User: Which surface of the target does this binder cover? The target is a DUF2442 domain-containing protein from Cyanobacteriota, and the design is a 68-residue minibinder.

Target sequence: MKRVTSYQALWRPQESKGHFWFTYYDGDRQRTEDLDAKSFRIILEILDTNKPIFADHTTSAVAVHWPDCDINTGAWA

Starting binder sequence: SKYEKYLVQIILLKPKHVEKSLNAFLEFRRKYEEIIAREGEMSEKEVERRLKKALKEFLKEIKRIAAQ

Predicted structure:
């Protein structure tokens, strides 16, 4: 996983789909696949935080976790 | 709360994983809330032991879903 420095959320009402763009600490960007309304809303609530946000290109995982988690290996504290 | 650090929030955003991973997180959050609701009935070390166990089980489930 890599540290996310910013994100953008887009909801498309006519399609009832939304997605996220993540911008990583190194300047890389990732677009998520389209999400239904339930998933999009819950993810948006999770991302509304003052805690560090991390995401992974390969698994399309998104996480908010405390700093003692090993973000490079996926080992969880 | 001092135990908030144990509420690790992970969702897998691929279409084939998102529902299962969301349900797994919601179940973990429910367990977290139950343990916190009983915080006054046990020692700080016992609360932490239960939270760490629940988190470990949740992370195992996320890894299992990701492998599908």
């Amino acid at each position: 996983m890599k540290r996310v420095t910013s994100y953008q959320a887009l909801w498309r009402p006519q399609e009832s789909k939304g997605h996220f763009w993540f911008t990583y600490y190194d300047g890389d960007r990732q677009r998520t696949e389209d999400l239904d309304a339930k998933s999009f809303r819950i993810i948006l609530e999770i991302l509304d935080t003052n805690k560090p946000i991390f995401a992974d290109h390969t698994t399309s995982a998104v996480a908010v976790h405390w700093p003692d988690c090993d973000i490079n290996t996926g080992a969880w504290a | 709360s001092k135990y908030e650090k144990y509420l690790v929030q992970i969702i897998l955003l691929k279409p084939k994983h998102v529902e299962k991973s969301l349900n797994a997180f919601l179940e973990f959050r429910r367990k977290y809330e139950e343990i916190i609701a009983r915080e006054g009935e046990m020692s700080e070390k016992e609360v932490e032991r239960r939270l760490k166990k629940a988190l470990k089980e949740f992370l195992k489930e996320i890894k299992r879903i990701a492998a599908q």

Reply: It covers an exposed strand edge and the helix beside it. The binder pairs its backbone with the target strand from Ser60 to Val64 and lays hydrophobic side chains against the target helix at Ile42, Ile43 and Ile46. All structures and outcomes here are computed predictions, not measurements.

User: Trial 1 makes E4Q and V18M. Binder Glu4, in a loop, forms a salt bridge with target Lys51, and Val18, in the binder's first helix, grazes target Leu35 and Ser39. Is the variant predicted to bind better?

Reply: No, worse. It has no reliable pose, so the lost charge pair and the longer methionine are only suspects. The starting design remains the parent, meaning the best design so far, on which each trial builds.

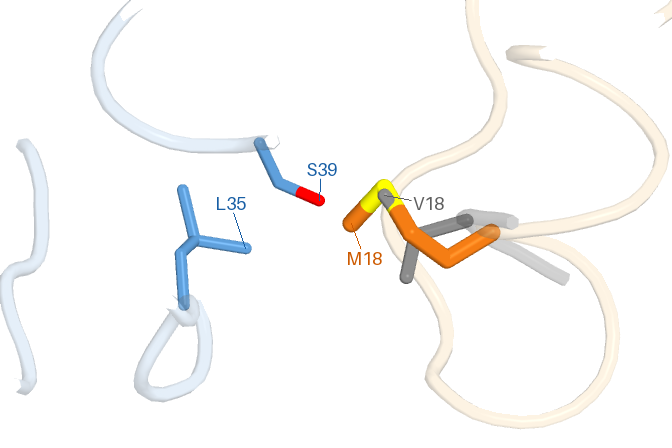
V18M is shown near target Leu35 and Ser39, with the old side chain gray, the new one orange and target residues blue. Each close-up shows one of several predicted models, with close polar atoms joined by dashes; the text goes by what most predictions agree on, which may be fewer bonds.

User: Trial 2 makes V8Y and Q9N. Binder Val8 has no lasting contact, while Gln9, on the binder's strand, pairs its backbone with target Val64. Which is modelled to bind more tightly, variant or parent?

Reply: The parent. The variant's placement is uncertain, though asparagine's low preference for strands could weaken the pairing.

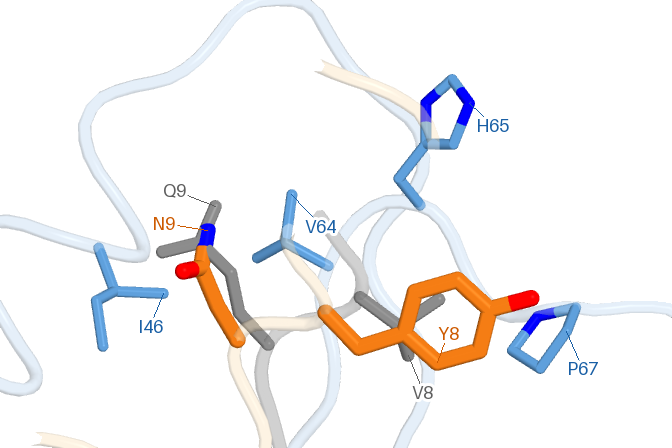
Q9N and V8Y are shown with target Ile46, Val64, His65 and Pro67.

User: Trial 3 makes K14Q and F25I. The binder's loop residue Lys14 hydrogen-bonds to the backbone of target Thr58 and rests on Thr59, while binder Phe25 brushes target Ile46. Which way does predicted binding move?

Reply: It stays about level, so the parent is kept. Gln14 only skims target Thr58 to Ser60, and Ile25 still brushes Ile46. Binder Arg29 gains a salt bridge to target Glu45 as binder Leu13 leaves target Phe22, so gains and losses may cancel.

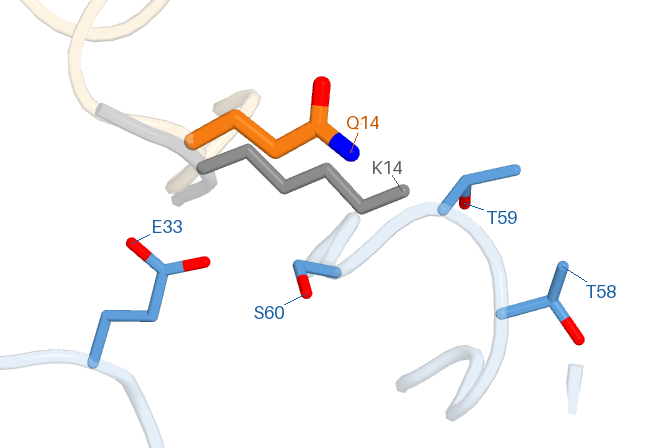
K14Q is shown with target Glu33, Thr58, Thr59 and Ser60.

User: Trial 4 makes P15K and L59M. Pro15, in the binder's first helix, lies against target Glu33, and Leu59, in its second, has no persistent contact. Is this likely to hurt the interaction?

Reply: Yes, it is predicted to hurt, and no dependable pose emerges. Proline may help set the start of the helix, but the two replacements cannot be separated.

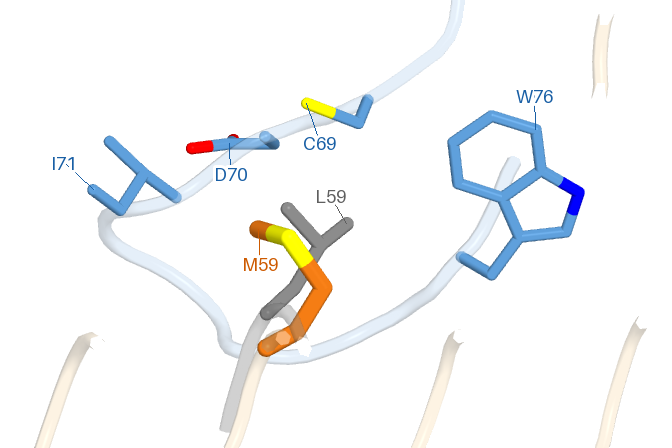
L59M is shown with target Cys69, Asp70, Ile71 and Trp76.

User: Trial 5 makes I10F and L59K. Ile10, on the binder's strand, touches target Trp76, while binder Leu59 lacks a regular partner. Does predicted affinity beat the parent's?

Reply: No, it is about equal, and neither replacement is kept. Phe10 retains Trp76 and adds target Met1, Ala61 and Ala63. Lys59 lies on target Trp76 and hydrogen-bonds to the Ala77 backbone. The contacts do not explain why this brings no gain.

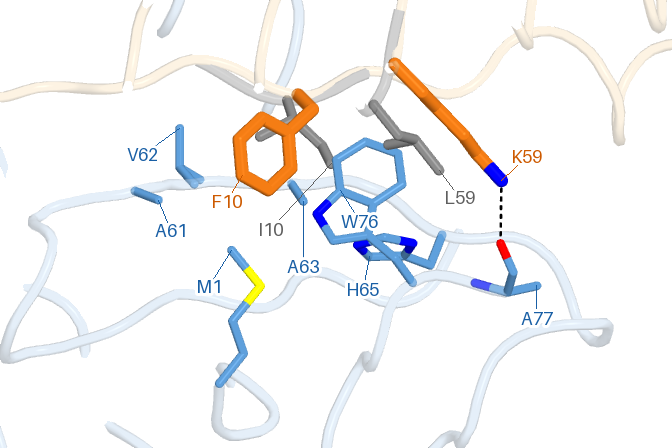
I10F and L59K are shown with target Met1, Ala61, Ala63, Trp76 and Ala77.

User: Trial 6 makes Q9M and P15K. Binder Gln9 pairs with target Val64, and binder Pro15 meets target Glu33. Do the replacements favor or disfavor modelled binding?

Reply: They disfavor it, leaving the pose unresolved. Methionine can make the same backbone bond, and P15K also features in trial 4, which casts suspicion on the lysine without isolating it.

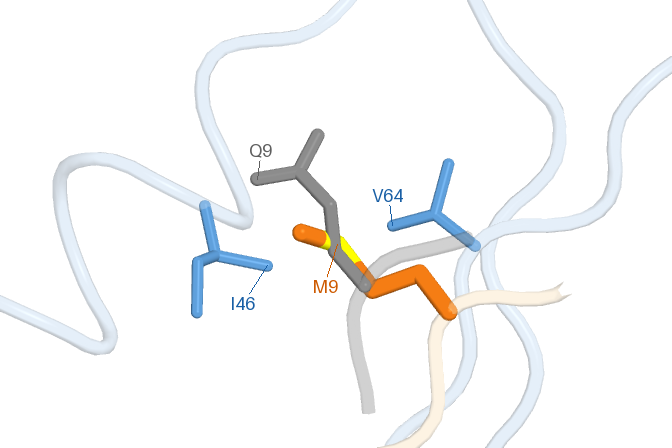
Q9M is shown with target Ile46 and Val64.

User: Trial 7 makes I11W and K14M. Binder Ile11 pairs its backbone with target Val62 and nestles against Ile43 and Ile46, while binder Lys14 contacts target Thr58 and Thr59. Is binding predicted to be better?

Reply: No, worse, with no trustworthy placement. Tryptophan may be too bulky for the space against the target helix, although the loop replacement could contribute.

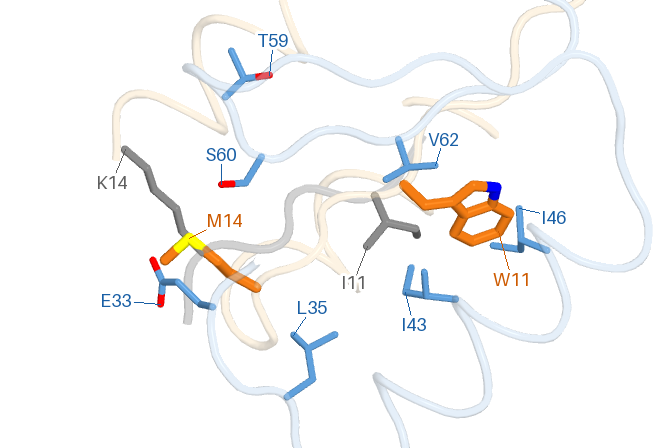
I11W and K14M are shown with target Ile43, Ile46, Thr59 and Val62.

User: Trial 8 makes K5I and L59R. Neither binder Lys5, in a loop, nor Leu59 consistently touches the target. Is the variant or the parent the tighter predicted binder?

Reply: The parent. The variant has no settled pose, and the old contacts offer no explanation.

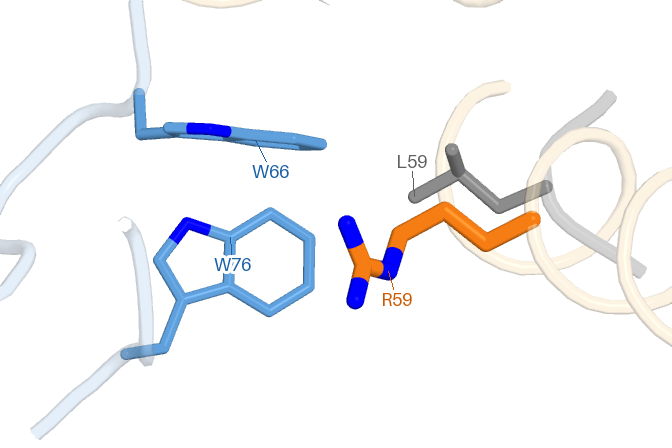
L59R is shown with target Trp66 and Trp76.

User: Trial 9 makes Q9F and K20E. Binder Gln9 pairs with target Val64, and Lys20, in the binder's first helix, has no stable contact. In which direction does this push computed binding?

Reply: Downward, and the binder cannot be placed reliably. Asparagine, methionine and phenylalanine at position 9 all accompany losses, so glutamine may suit this strand, though each comes with another replacement.

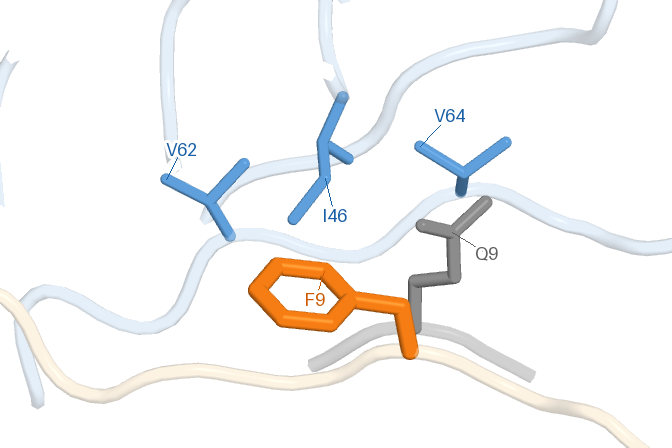
Q9F is shown with target Ile46, Val62 and Val64.

User: Trial 10 makes L13Q and K63N. Leu13, just past the binder's strand, sits among target Phe22, Ile43 and Val62 and bonds backbone to backbone with Ser60. Binder Lys63 grazes target Trp76. Is harm to the interaction expected?

Reply: Yes, the predicted loss is large, and no credible pose remains. A polar amide probably fits poorly in leucine's hydrophobic pocket, though K63N may share the blame.

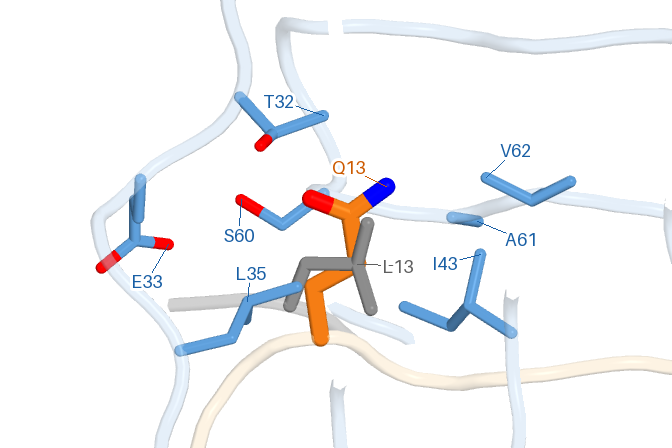
L13Q is shown with target Thr32, Ile43, Ser60 and Val62.

User: Trial 11 makes F25Y and L59F. Binder Phe25 lightly touches target Ile46, and binder Leu59 has no firm contact. Does this give better predicted affinity than the parent has?

Reply: Yes, far better, and this becomes the parent. Phe59 settles against target Trp66, Asn72, Ala75 and Trp76, and binder Ile11 adds packing with target Val62. Tyr25 makes no lasting contact, so an aromatic ring meeting the tryptophans is the likelier cause, though it is not tested alone.

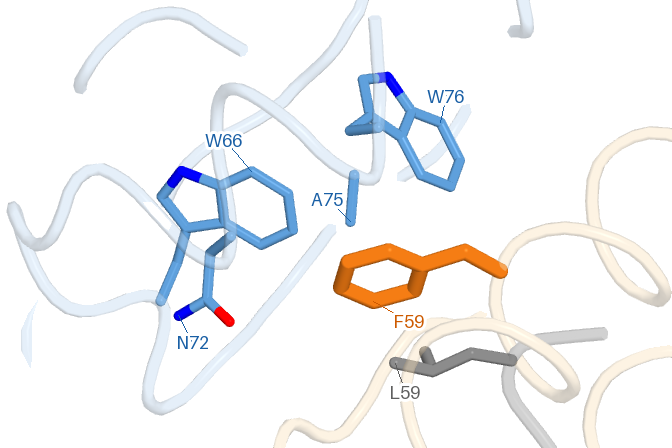
L59F is shown with target Trp66, Asn72, Ala75 and Trp76.

User: Trial 12 makes K14G and F59K. In the new parent, binder Lys14 leans on target Ser60, and binder Phe59 occupies the target's tryptophan patch. Is modelled binding favored or disfavored?

Reply: Strongly disfavored, with no clear pose. Lysine presumably cannot reproduce the ring's broad packing, and glycine may loosen the loop beside binder Leu13.

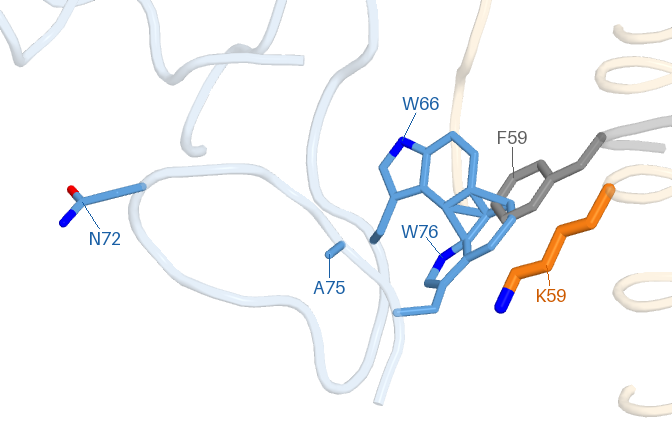
F59K is shown with target Trp66, Asn72, Ala75 and Trp76.

User: Trial 13 makes I10M and F59L. Binder Ile10 touches target Trp76, part of the patch under binder Phe59. Should the modelled binder hold the target better?

Reply: No, it is predicted to be far worse. Met10 reaches target Ala63, Trp66 and Trp76, but Leu59 only skims Trp66, and binder Ile11, Lys14 and Pro15 lose some packing. Tyr25 is still present, which supports the inference that Phe59 drives the earlier gain.

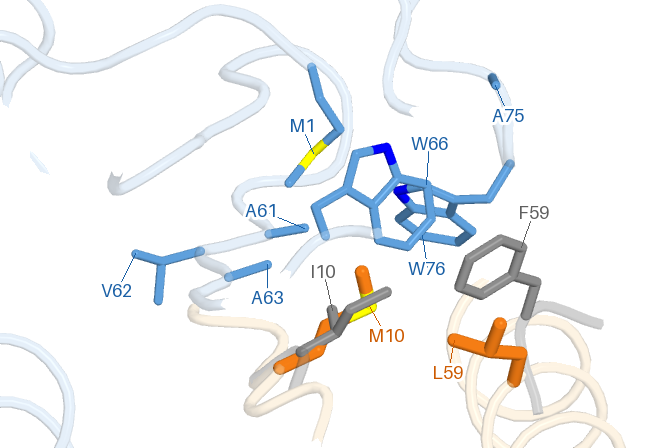
I10M and F59L are shown with target Ala63, Trp66, Ala75 and Trp76.

User: Trial 14 makes V8L and E19D. Binder Val8 now rests on target Trp66, and Glu19, in the binder's first helix, forms a salt bridge with target Lys38. Which is predicted to bind more tightly, variant or parent?

Reply: The parent, by a wide margin. Leu8 keeps Trp66 and adds target Pro67, but Asp19 loses the bridge and sits near target Asp36. The shorter acid probably trades attraction for repulsion.

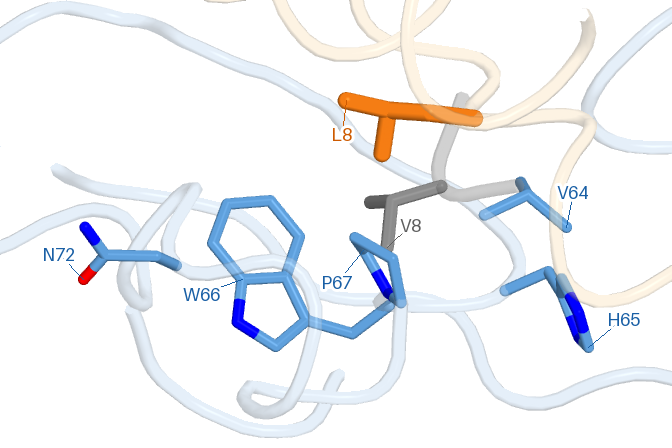
V8L is shown with target His65, Trp66 and Pro67.

User: Trial 15 makes K5Y and V18Q. Binder Lys5 brushes target His65 and Pro67, and binder Val18 fits against target Ser39 and Ile42. Where does predicted binding go?

Reply: Sharply downward. Tyr5 meets target Trp66, while Gln18 touches target Leu35 and hydrogen-bonds to Ser39. However, the pose shifts, and binder Ile11 and Leu13 lose packing with target Val62 and Phe22, respectively. The new contacts seem to cost the central fit.

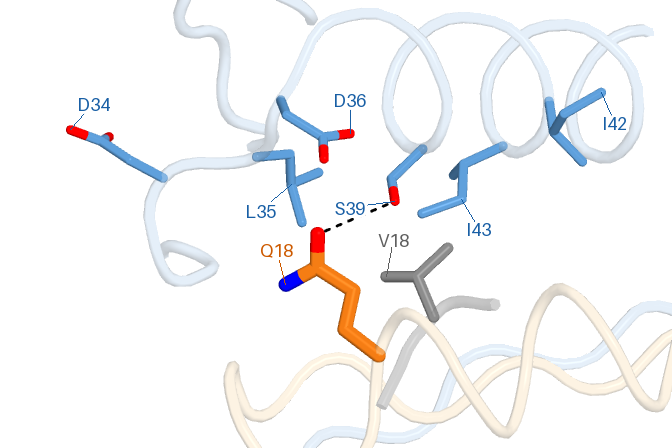
V18Q is shown with target Leu35, Ser39 and Ile42.

User: Trial 16 makes L22Y and L55M. Leu22, in the binder's first helix, contacts target Ile42, and Leu55, in its second, contacts target Ile71. Is the interaction likely to suffer?

Reply: No, it is predicted to improve, and this becomes the parent. Tyr22 keeps Ile42 and hydrogen-bonds to target Glu45. Met55 only grazes target Cys69, while binder Phe59 picks up Ile71. Tyrosine plausibly suits a hydrophobic spot bordered by an acid, but either replacement could contribute.

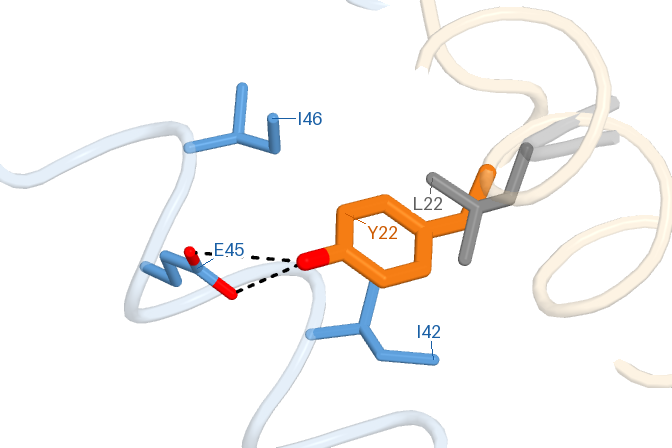
L22Y is shown with target Ile42, Glu45 and Ile46.

User: Trial 17 makes L12P and L13E. Leu12, on the binder's strand, lies on target Ala61, and binder Leu13 fills the pocket around target Phe22, Ile43 and Val62. Is computed affinity better than the parent's?

Reply: No, far poorer, without a convincing pose. Proline tends to disrupt strands, and burying glutamate's charge is costly, so either could be responsible.

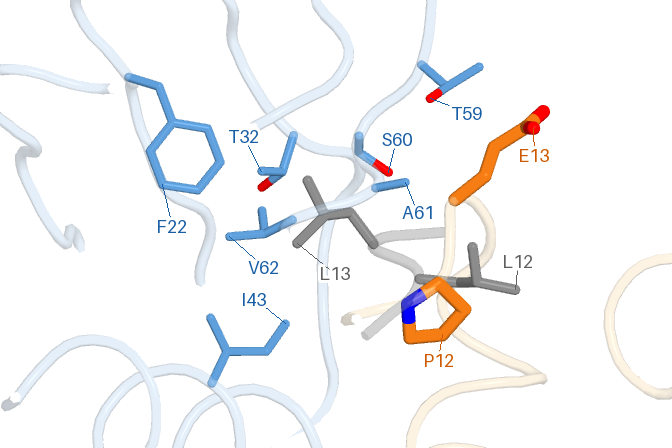
L13E and L12P are shown with target Phe22, Ile43, Ala61 and Val62.

User: Trial 18 makes E4Y and K14H. Binder Glu4 forms a salt bridge with target Lys51 and touches Trp66, while binder Lys14 rests on target Ser60. Does this favor or disfavor predicted binding?

Reply: It disfavors it. Tyr4 lies against target Lys51 and His65, and His14 hydrogen-bonds to target Glu33. These may not repay the lost salt bridge, or the lost hydrogen bond from binder Lys63 to the backbone of target Ala75.

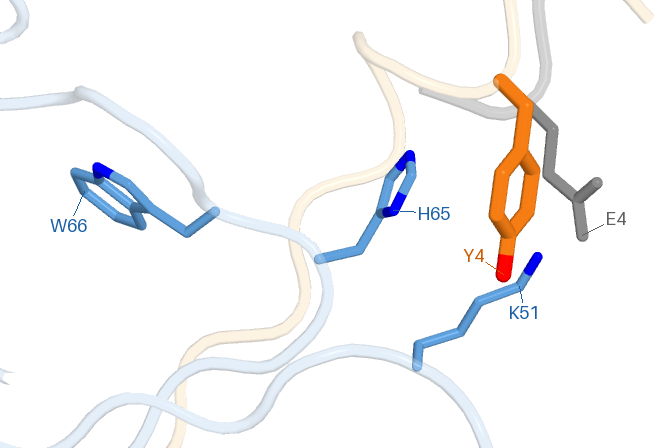
E4Y is shown with target Lys51, His65 and Trp66.

User: Which design is best overall?

Reply: The parent from trial 16, which carries L22Y, F25Y, L55M and L59F. It has a confidently modelled interface and is predicted to bind far better than the starting design.

Final sequence: SKYEKYLVQIILLKPKHVEKSYNAYLEFRRKYEEIIAREGEMSEKEVERRLKKAMKEFFKEIKRIAAQ

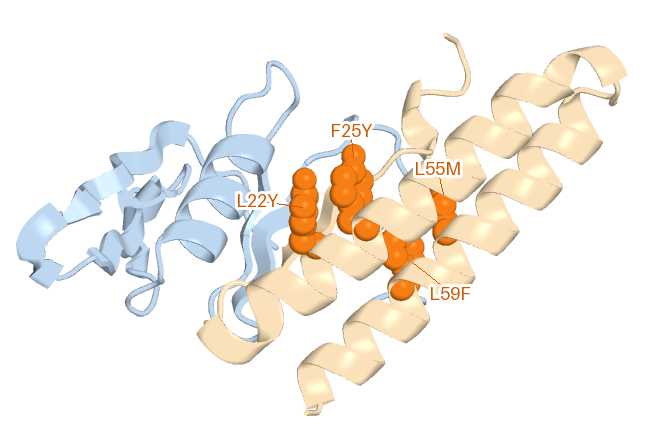
The final complex is shown with the target pale blue, the binder pale orange and the side chains that differ from the start as orange spheres.

User: What does this target want from a binder?

Reply: The predictions favor a binder strand paired with target Ser60 to Val64, with aliphatic Ile11 and Leu13 filling the hydrophobic space beside it. They favor an aromatic ring at binder position 59, near target Ile71, Ala75 and the tryptophans. Along the target helix, they favor compact Val18 and a Tyr22 that reaches target Glu45, while binder glutamates at positions 4 and 19 pair with target Lys51 and Lys38.

Since the replacements come in pairs, each preference is an inference. The predictions argue against polar residues at binder position 13, great bulk at 11, proline in the strand, a shorter acid at 19, and giving up Gln9, Pro15 or Phe59.